# Designing a minibinder for Hypoxic response protein 1

A tyrosine at the very end of the chain marks one edge of this site on Hypoxic response protein 1, from Planctomycetia. The rest is a largely hydrophobic helical surface bordered by loops. The binder has 74 residues and meets it with its first and third helices.

Target sequence: MKKNESVTKIMSANPVSIGQNEPVSAARKLLDEKGIHHLPITDGDQLVGILTSNDFLRVSFGEFGNQDARSLDAILDHTYKLADLMNADPVSIGSHDTVRDAATILANHNFHSVPVVDGARLVGIVTSSDLIQYLLDQY

Starting binder: MSDDEEDAYRILNQFILLFFLYFDDDDDDDGDDKVIKEVFLELVEEHFKKYAKKSKKYRKEFELLFKVVKKVMK

In silico complex, binder last:
């Protein structure tokens, strides 16, 4: 197994992401429909935050009670911006970092995925499944 | 995420990291490293059955990791 291989060899390039000025309901739909756990939030091509399904859980239950999903989306979009819900200091790795570095971050932070950046520019995402598939390919 | 699913995911990632630490091509191994690798693989297999049963969400990932274990043990 090659220990120093770049994460760019295994990452999902052009990951599903959402612009910071898009509606909160659009982010909710991406998390639900794509089955992803972490959604990168961008300003242009730059990573500015990460949003999870749990962030929506926090705001969806307490204040809005017996609302259906379409009414909830409308309330969310009037009440919040993505910046209100997201983690604005996301953990990421550089495009020159190794597959070992990605494994370390996922293990130490209990993350489902880690964004890959070139400077501040979002270029990919690495998951535990990507790492396992890489290991499977080495043997 | 339930406590069982979160525990399964944490264990999965720990095992992935341990593969990168112990099965690195740059570590030439004789004797002692082989024994440590065999014990590690036995522990992975034991915990795989436990956590694969508990986690519907990460079952595919545990199954893939088990395939890696079987390939390494050949």
């Amino acid at each position: 197994m090659k220990k120093n291989e770049s994460v760019t060899k295994i990452m999902s390039a052009n990951p599903v992401s959402i612009g910071q000025n898009e509606p909160v309901s659009a982010a909710r739909k991406l998390l639900d429909e794509k089955g992803i756990h972490h959604l990168p939030i961008t300003d242009g091509d730059q990573l500015v935050g990460i949003l999870t399904s749990n962030d929506f859980l926090r705001v969806s239950f307490g204040e809005f009670g017996n609302q259906d999903a379409r009414s909830l989306d409308a309330i969310l979009d009037h009440t919040y911006k993505l910046a209100d819900l997201m983690n604005a200091d996301p953990v990421s790795i550089g495009s020159h970092d190794t597959v070992r570095d990605a494994a370390t971050i996922l293990a130490n932070h209990n993350f489902h995925s880690v964004p890959v950046v070139d400077g501040a520019r979002l270029v990919g995402i690495v998951t535990s499944s990507d790492l396992i598939q890489y290991l499977l390919d080495q043997y | 995420m339930s406590d069982d699913e979160e525990d399964a995911y944490r264990i999965l990632n720990q095992f992935i990291l341990l593969f990168f630490l112990y099965f690195d091509d740059d570590d030439d191994d004789d004797g002692d490293d082989k024994v440590i690798k065999e014990v590690f693989l036995e522990l992975v297999e034991e915990h795989f059955k436990k956590y694969a049963k508990k986690s519907k969400k990460y079952r595919k990932e545990f199954e893939l990791l088990f395939k890696v274990v079987k390939k390494v043990m050949k």

All structures and effects described here come from computation, not from experiment. Each design is compared with its parent, the best binder up to that point.

1. Is the binder improved by N13A and D24M? It appears not; predicted binding worsens sharply, and the complex cannot be modelled reliably. In the parent, Asn13 hydrogen-bonds to target Ser128 and Asp24 forms a salt bridge with target Arg100. Neither new side chain can do that polar work, so either loss could be responsible.

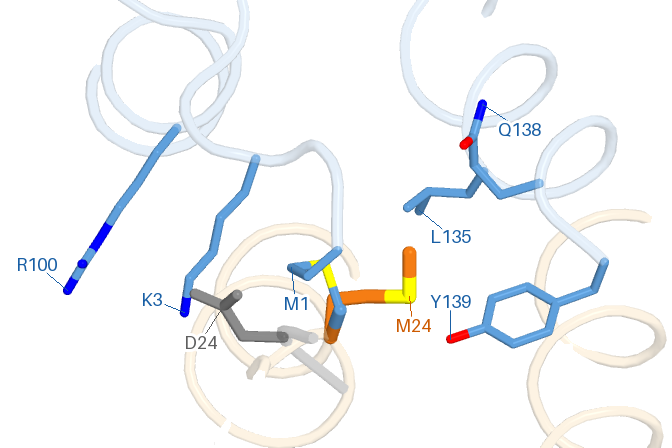
D24M near target Met1, Lys3 and Arg100, with the old side chain gray, the new one orange and target residues blue. These views use one predicted model apiece and draw its polar contacts as dashes; the text counts only contacts that most of the models share.

2. Is weaker binding predicted with N13W and Q14L? Yes, it is predicted to be far weaker, with no dependable placement on the target. The parent's Asn13 nestles against target Leu106 and Ala107, while Gln14 only grazes Ala107. Tryptophan may be too bulky for that space, though the replacements are not tested separately.

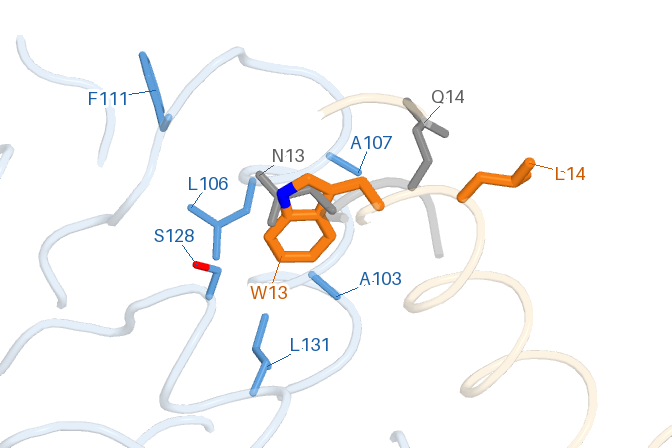
N13W and Q14L beside target Leu106, Ala107 and Ser128.

3. Would I16M and L17F likely compromise the binder's hold? Yes, severely; the prediction settles on no clear arrangement. The parent's Ile16 rests against target Ser128, Leu131 and Ile132, and its Leu17 against Ala103, Thr104 and Ala107. Both replacements stay hydrophobic, which suggests that shape also matters here.

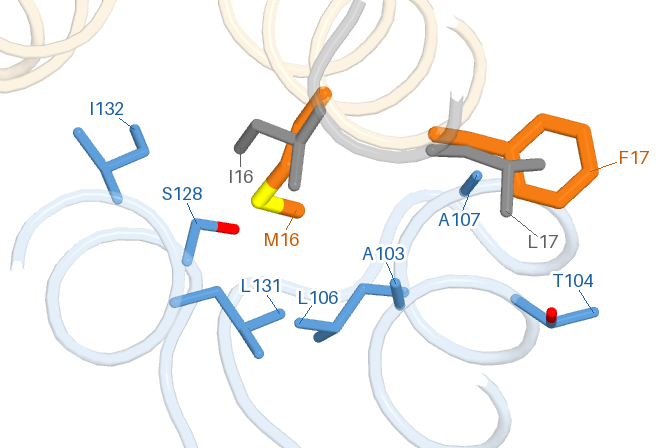
I16M and L17F among target Ala103, Thr104, Ala107, Leu131 and Ile132.

4. Is the variant with D24R and E61K an improvement or a regression? A large predicted regression, leaving the bound structure uncertain. The parent's Asp24 pairs with target Arg100, and its Glu61 hydrogen-bonds to target Ser129. Reversing both charges plausibly disrupts these links, but their shares are unknown.

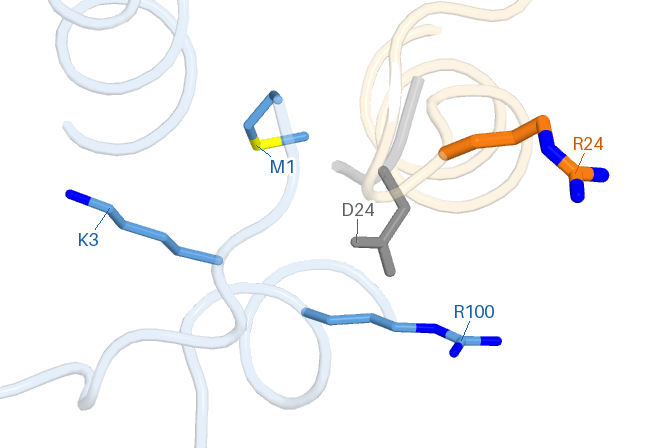
D24R near target Met1, Lys3 and Arg100.

5. Is there any predicted binding penalty from Y9L and V72A? None; a gain is predicted, and this design becomes the parent. Binder Leu9 retains tyrosine's contacts with target Asn110, Phe111 and His112, but gives up hydrogen bonds to Ser128 and the loop backbone. Binder Ala72 still meets target Tyr139. Those hydrogen bonds seem dispensable, although the contacts do not explain the gain.

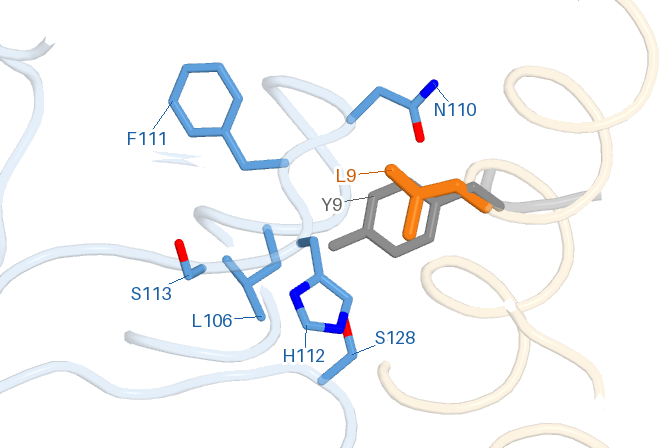
Y9L beside target Asn110, Phe111, His112 and Ser128.

6. Would D24R and L65Q be worth keeping? No, predicted binding declines steeply, and no trustworthy complex emerges. In this parent, Asp24 forms a salt bridge with target Lys3, and Leu65 lightly brushes target Ile132. Arginine would forfeit the bridge and glutamine would bring a polar group near a nonpolar one; either might matter.

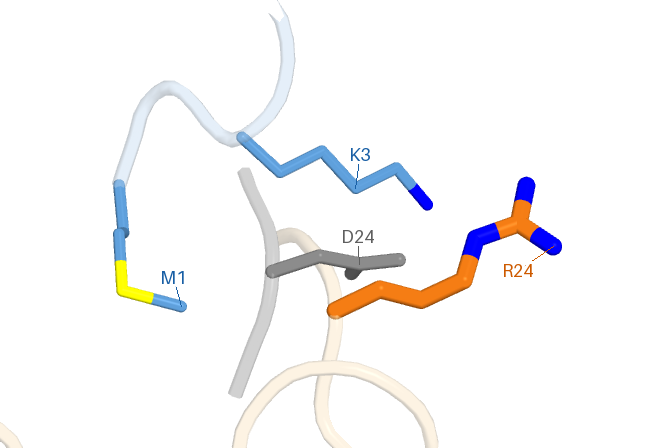
D24R near target Met1 and Lys3, with the variant laid onto the earlier design's pose.

7. Is the binder improved by K57E and L64P? It appears not; predicted binding worsens. Binder position 57 largely withdraws from target His37, while position 64 remains marginal to Ile132 and Leu136. Proline may distort the third helix, which would fit binder Glu61 losing its snug contact with target Ser129 and Ile132.

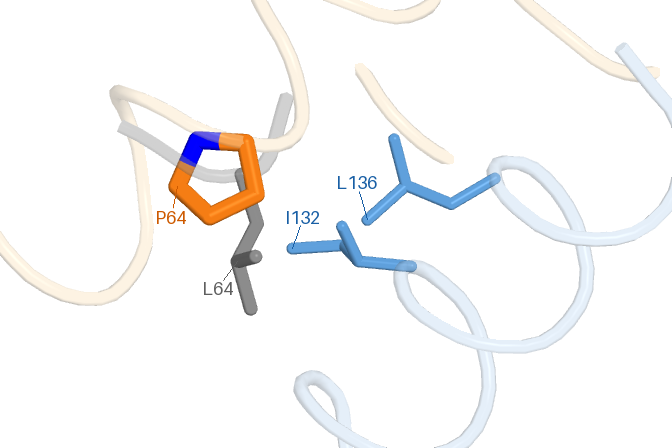
L64P near target Ile132 and Leu136.

8. Is weaker binding expected with I16R and D26Q? Yes, it is predicted to be much weaker, and the binder's position becomes unclear. The parent's Asp26 is a loop residue with no lasting target contact. The likelier cause is therefore Arg16, which would push a charge against the target's hydrophobic Leu131 and Ile132.

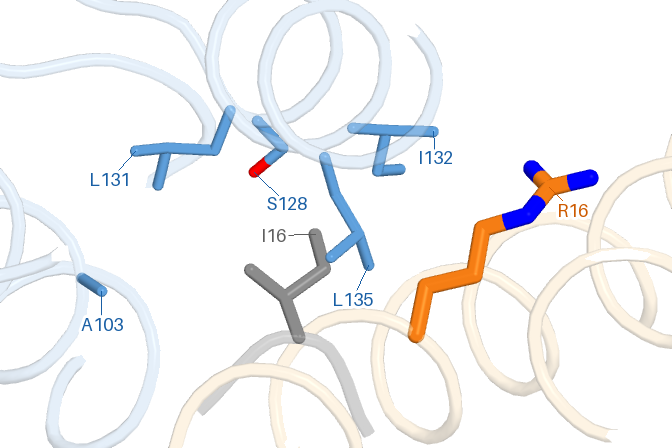
I16R among target Ser128, Leu131, Ile132 and Leu135.

9. Would R10H and F23I likely compromise the hold? Unlikely; it is predicted to stay about the same, so the parent stands. Binder position 10 hydrogen-bonds to target Asn110 through its backbone, which histidine preserves. Position 23 loses only faint contacts with target Met1 and Tyr139.

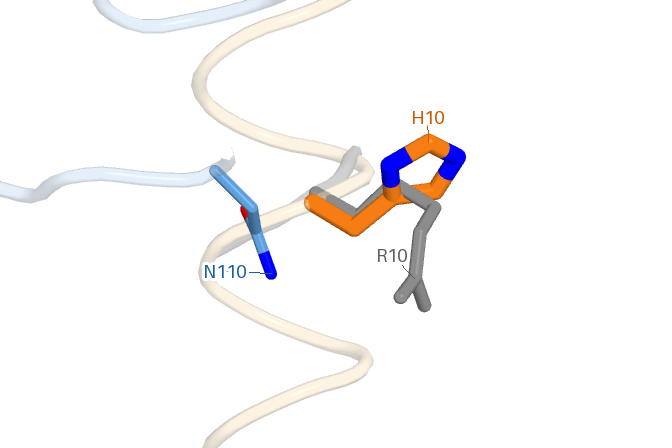
R10H beside target Asn110.

10. Is the variant with L9V, L17T and K57R an improvement or a regression? A major predicted regression, without a credible bound arrangement. The parent's Leu9 lies along the target's Asn110 to His112 loop, Leu17 covers Ala103, Thr104 and Ala107, and Lys57 meets His37. Valine and threonine may reach too short a distance and suit a helix less well, but no single replacement can be blamed.

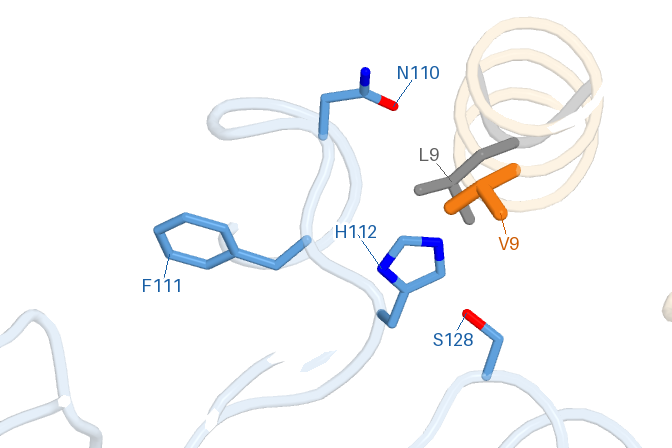
L9V beside target Asn110, Phe111 and His112.

11. Is there any predicted binding penalty from D25Y and E61D? None; predicted binding improves, and both pass into the new parent. Binder Asp61 keeps glutamate's hydrogen bonds to target His112 and Ser129 and its contact with Ile132, so a shorter acid seems sufficient. Binder position 25 loses a backbone hydrogen bond to target Met1, which the neighbouring Asp24 now touches. The source of the gain is not evident.

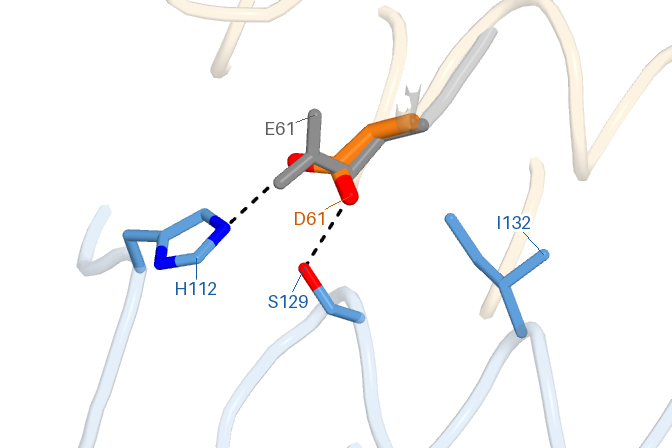
E61D beside target His112, Ser129 and Ile132.

12. Would F20I, V44A and K71L be worth keeping? Yes, predicted binding improves, and all three are carried forward. The parent's Phe20 spans target Met1, Val99, Ala103, Leu131, Tyr134 and Leu135, whereas Ile20 meets just Arg100 and Leu135. Binder Leu71 stays against target Tyr139 but leaves Leu136, and position 44 remains off the interface. Binder Leu21 and Lys67 now reach target Arg100 and Leu136, respectively, so the smaller side chains may let the helices settle differently.

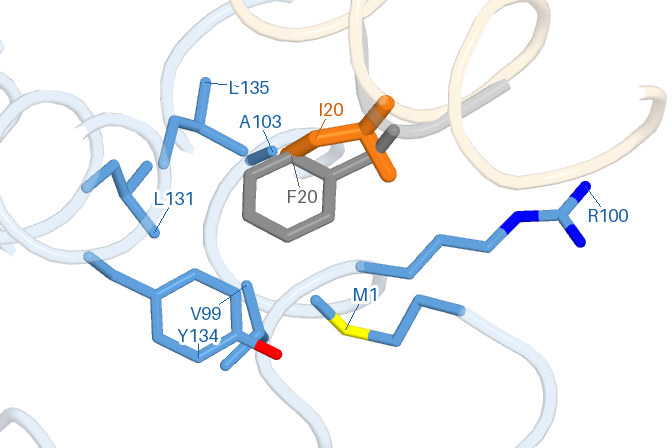
F20I among target Val99, Arg100, Ala103, Leu131 and Leu135.

13. Is the binder improved by D3A and L12M? It appears not; predicted binding hardly changes, and the parent is retained. Binder position 3 has no steady contact either way. Met12 keeps leucine's contact with target Ile132 and adds Ser128, while binder Phe19 and Ile20 slip from target Tyr139 and Leu135, perhaps cancelling any benefit.

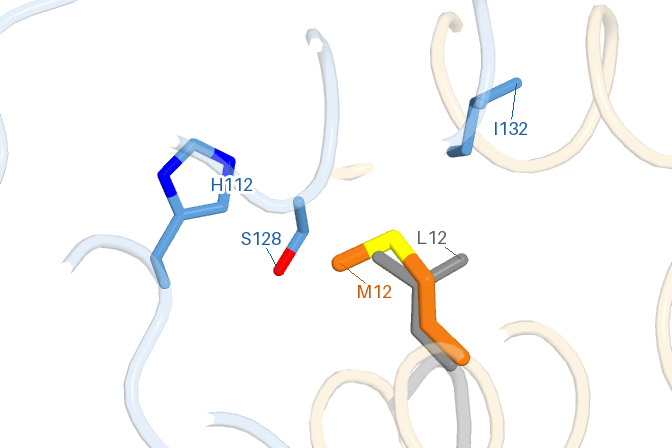
L12M near target Ser128 and Ile132.

14. Is weaker binding predicted with L21D, D24K and Y58M? No, comparable binding is expected, and the parent stays. Binder Asp21 trades leucine's nonpolar contact with target Arg100 for a salt bridge, Lys24 leans on target Met1, and Met58 mostly releases target His112. Gains and losses may balance. A positive charge at position 24 is apparently tolerable here, where the parent's Asp24 has no salt bridge to lose.

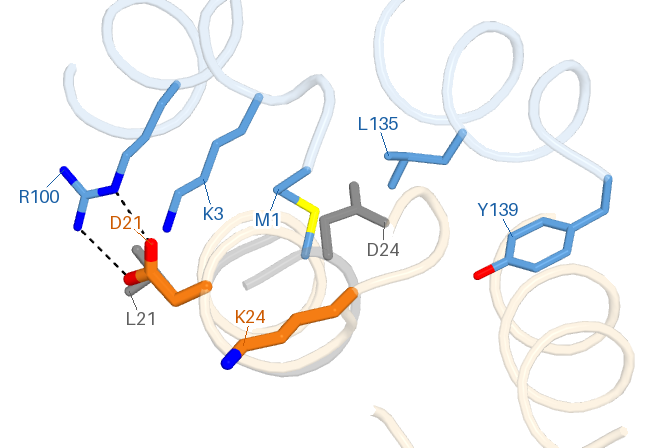
D24K and L21D near target Met1, Lys3 and Arg100.

15. Would L12Y and L71V likely compromise the hold? Yes, greatly; the modelled complex is no longer reliable. The parent's Leu12 sits against target Ile132 and its Leu71 against Tyr139. A rigid ring may crowd a spot that accepts flexible methionine, or valine may fall short of the target's tyrosine.

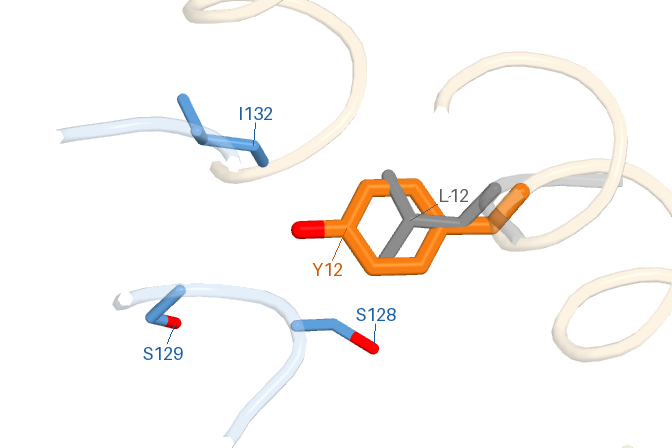
L12Y near target Ser128, Ser129 and Ile132.

16. Is the variant with L65V and A72Q an improvement or a regression? A predicted regression. Binder positions 65 and 72 still touch target Ile132 and Tyr139, respectively, and binder Asp61 even regains a hydrogen bond to target His112. The contacts do not account for the decline.

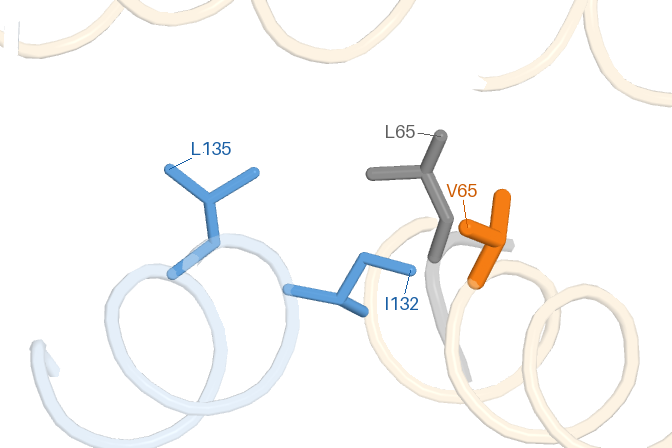
L65V near target Ile132 and Leu135.

17. Is there any predicted binding penalty from L17V, Y58V and L64M? Yes, a heavy one is expected. Binder Val17 keeps target Ala103 and Ala107 but loses Thr104, Val58 leaves target His112, and Met64 remains peripheral. The backbone hydrogen bonds from binder Glu6 and Arg10 to target Asn110 also vanish, suggesting that the shorter side chains unseat the first helix.

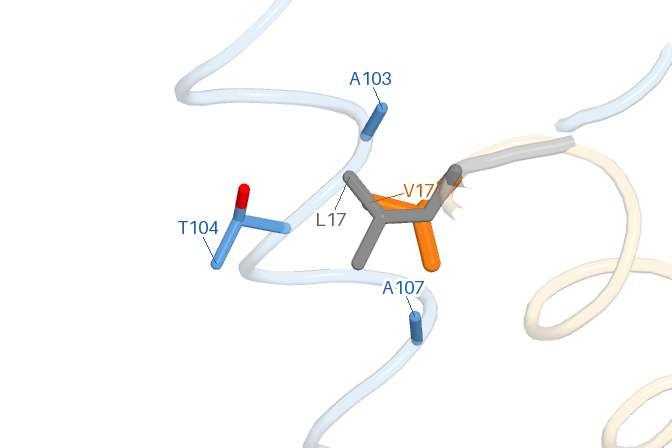
L17V beside target Ala103, Thr104 and Ala107.

The best binder overall is design 12, which carries Y9L, F20I, D25Y, V44A, E61D, K71L and V72A. It is predicted to bind far better than the starting binder, and its interface is modelled with confidence.

Final binder: MSDDEEDALRILNQFILLFILYFDYDDDDDGDDKVIKEVFLELAEEHFKKYAKKSKKYRKDFELLFKVVKLAMK

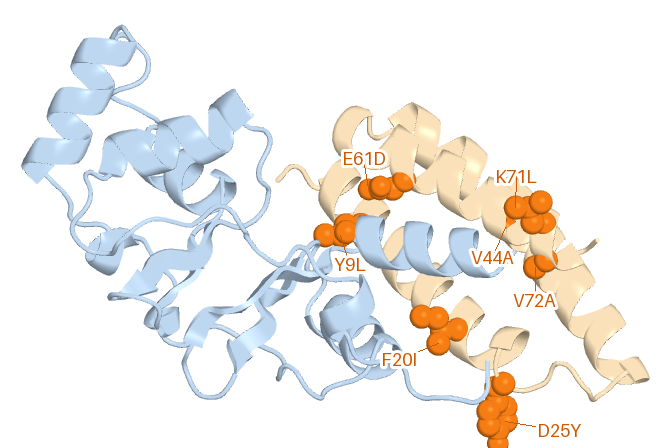
The final complex, with the target pale blue, the binder pale orange and side chains that differ from the start shown as orange spheres.

What does this target want from a binder? Along the first helix, the predictions favor medium-sized aliphatic side chains: Leu9 against the target's Asn110 to His112 loop, leucine or methionine at 12 against Ile132, Ile16 against Leu131 and Ile132, Leu17 over Ala103, Thr104 and Ala107, and Ile20 against Arg100 and Leu135. Among them, they favor the small, polar Asn13, which hydrogen-bonds to target Ser128 and the backbone of Leu106 and Phe111.

On the third helix, they favor a short acid at 61 for target Ser129, and nonpolar Leu65, Val68, Leu71 and Ala72 along the target's Ile132, Leu135, Leu136 and Tyr139. Binder positions 3, 10, 21 and 23 appear more forgiving.

The predictions argue against replacing binder Asn13, Ile16 or Leu17, and against valine at 9, tyrosine at 12, lysine at 61 or proline within the third helix. Because every design combines replacements, these preferences are inferences about individual positions. Overall, the predictions favor side chains that fit over those that merely add contacts.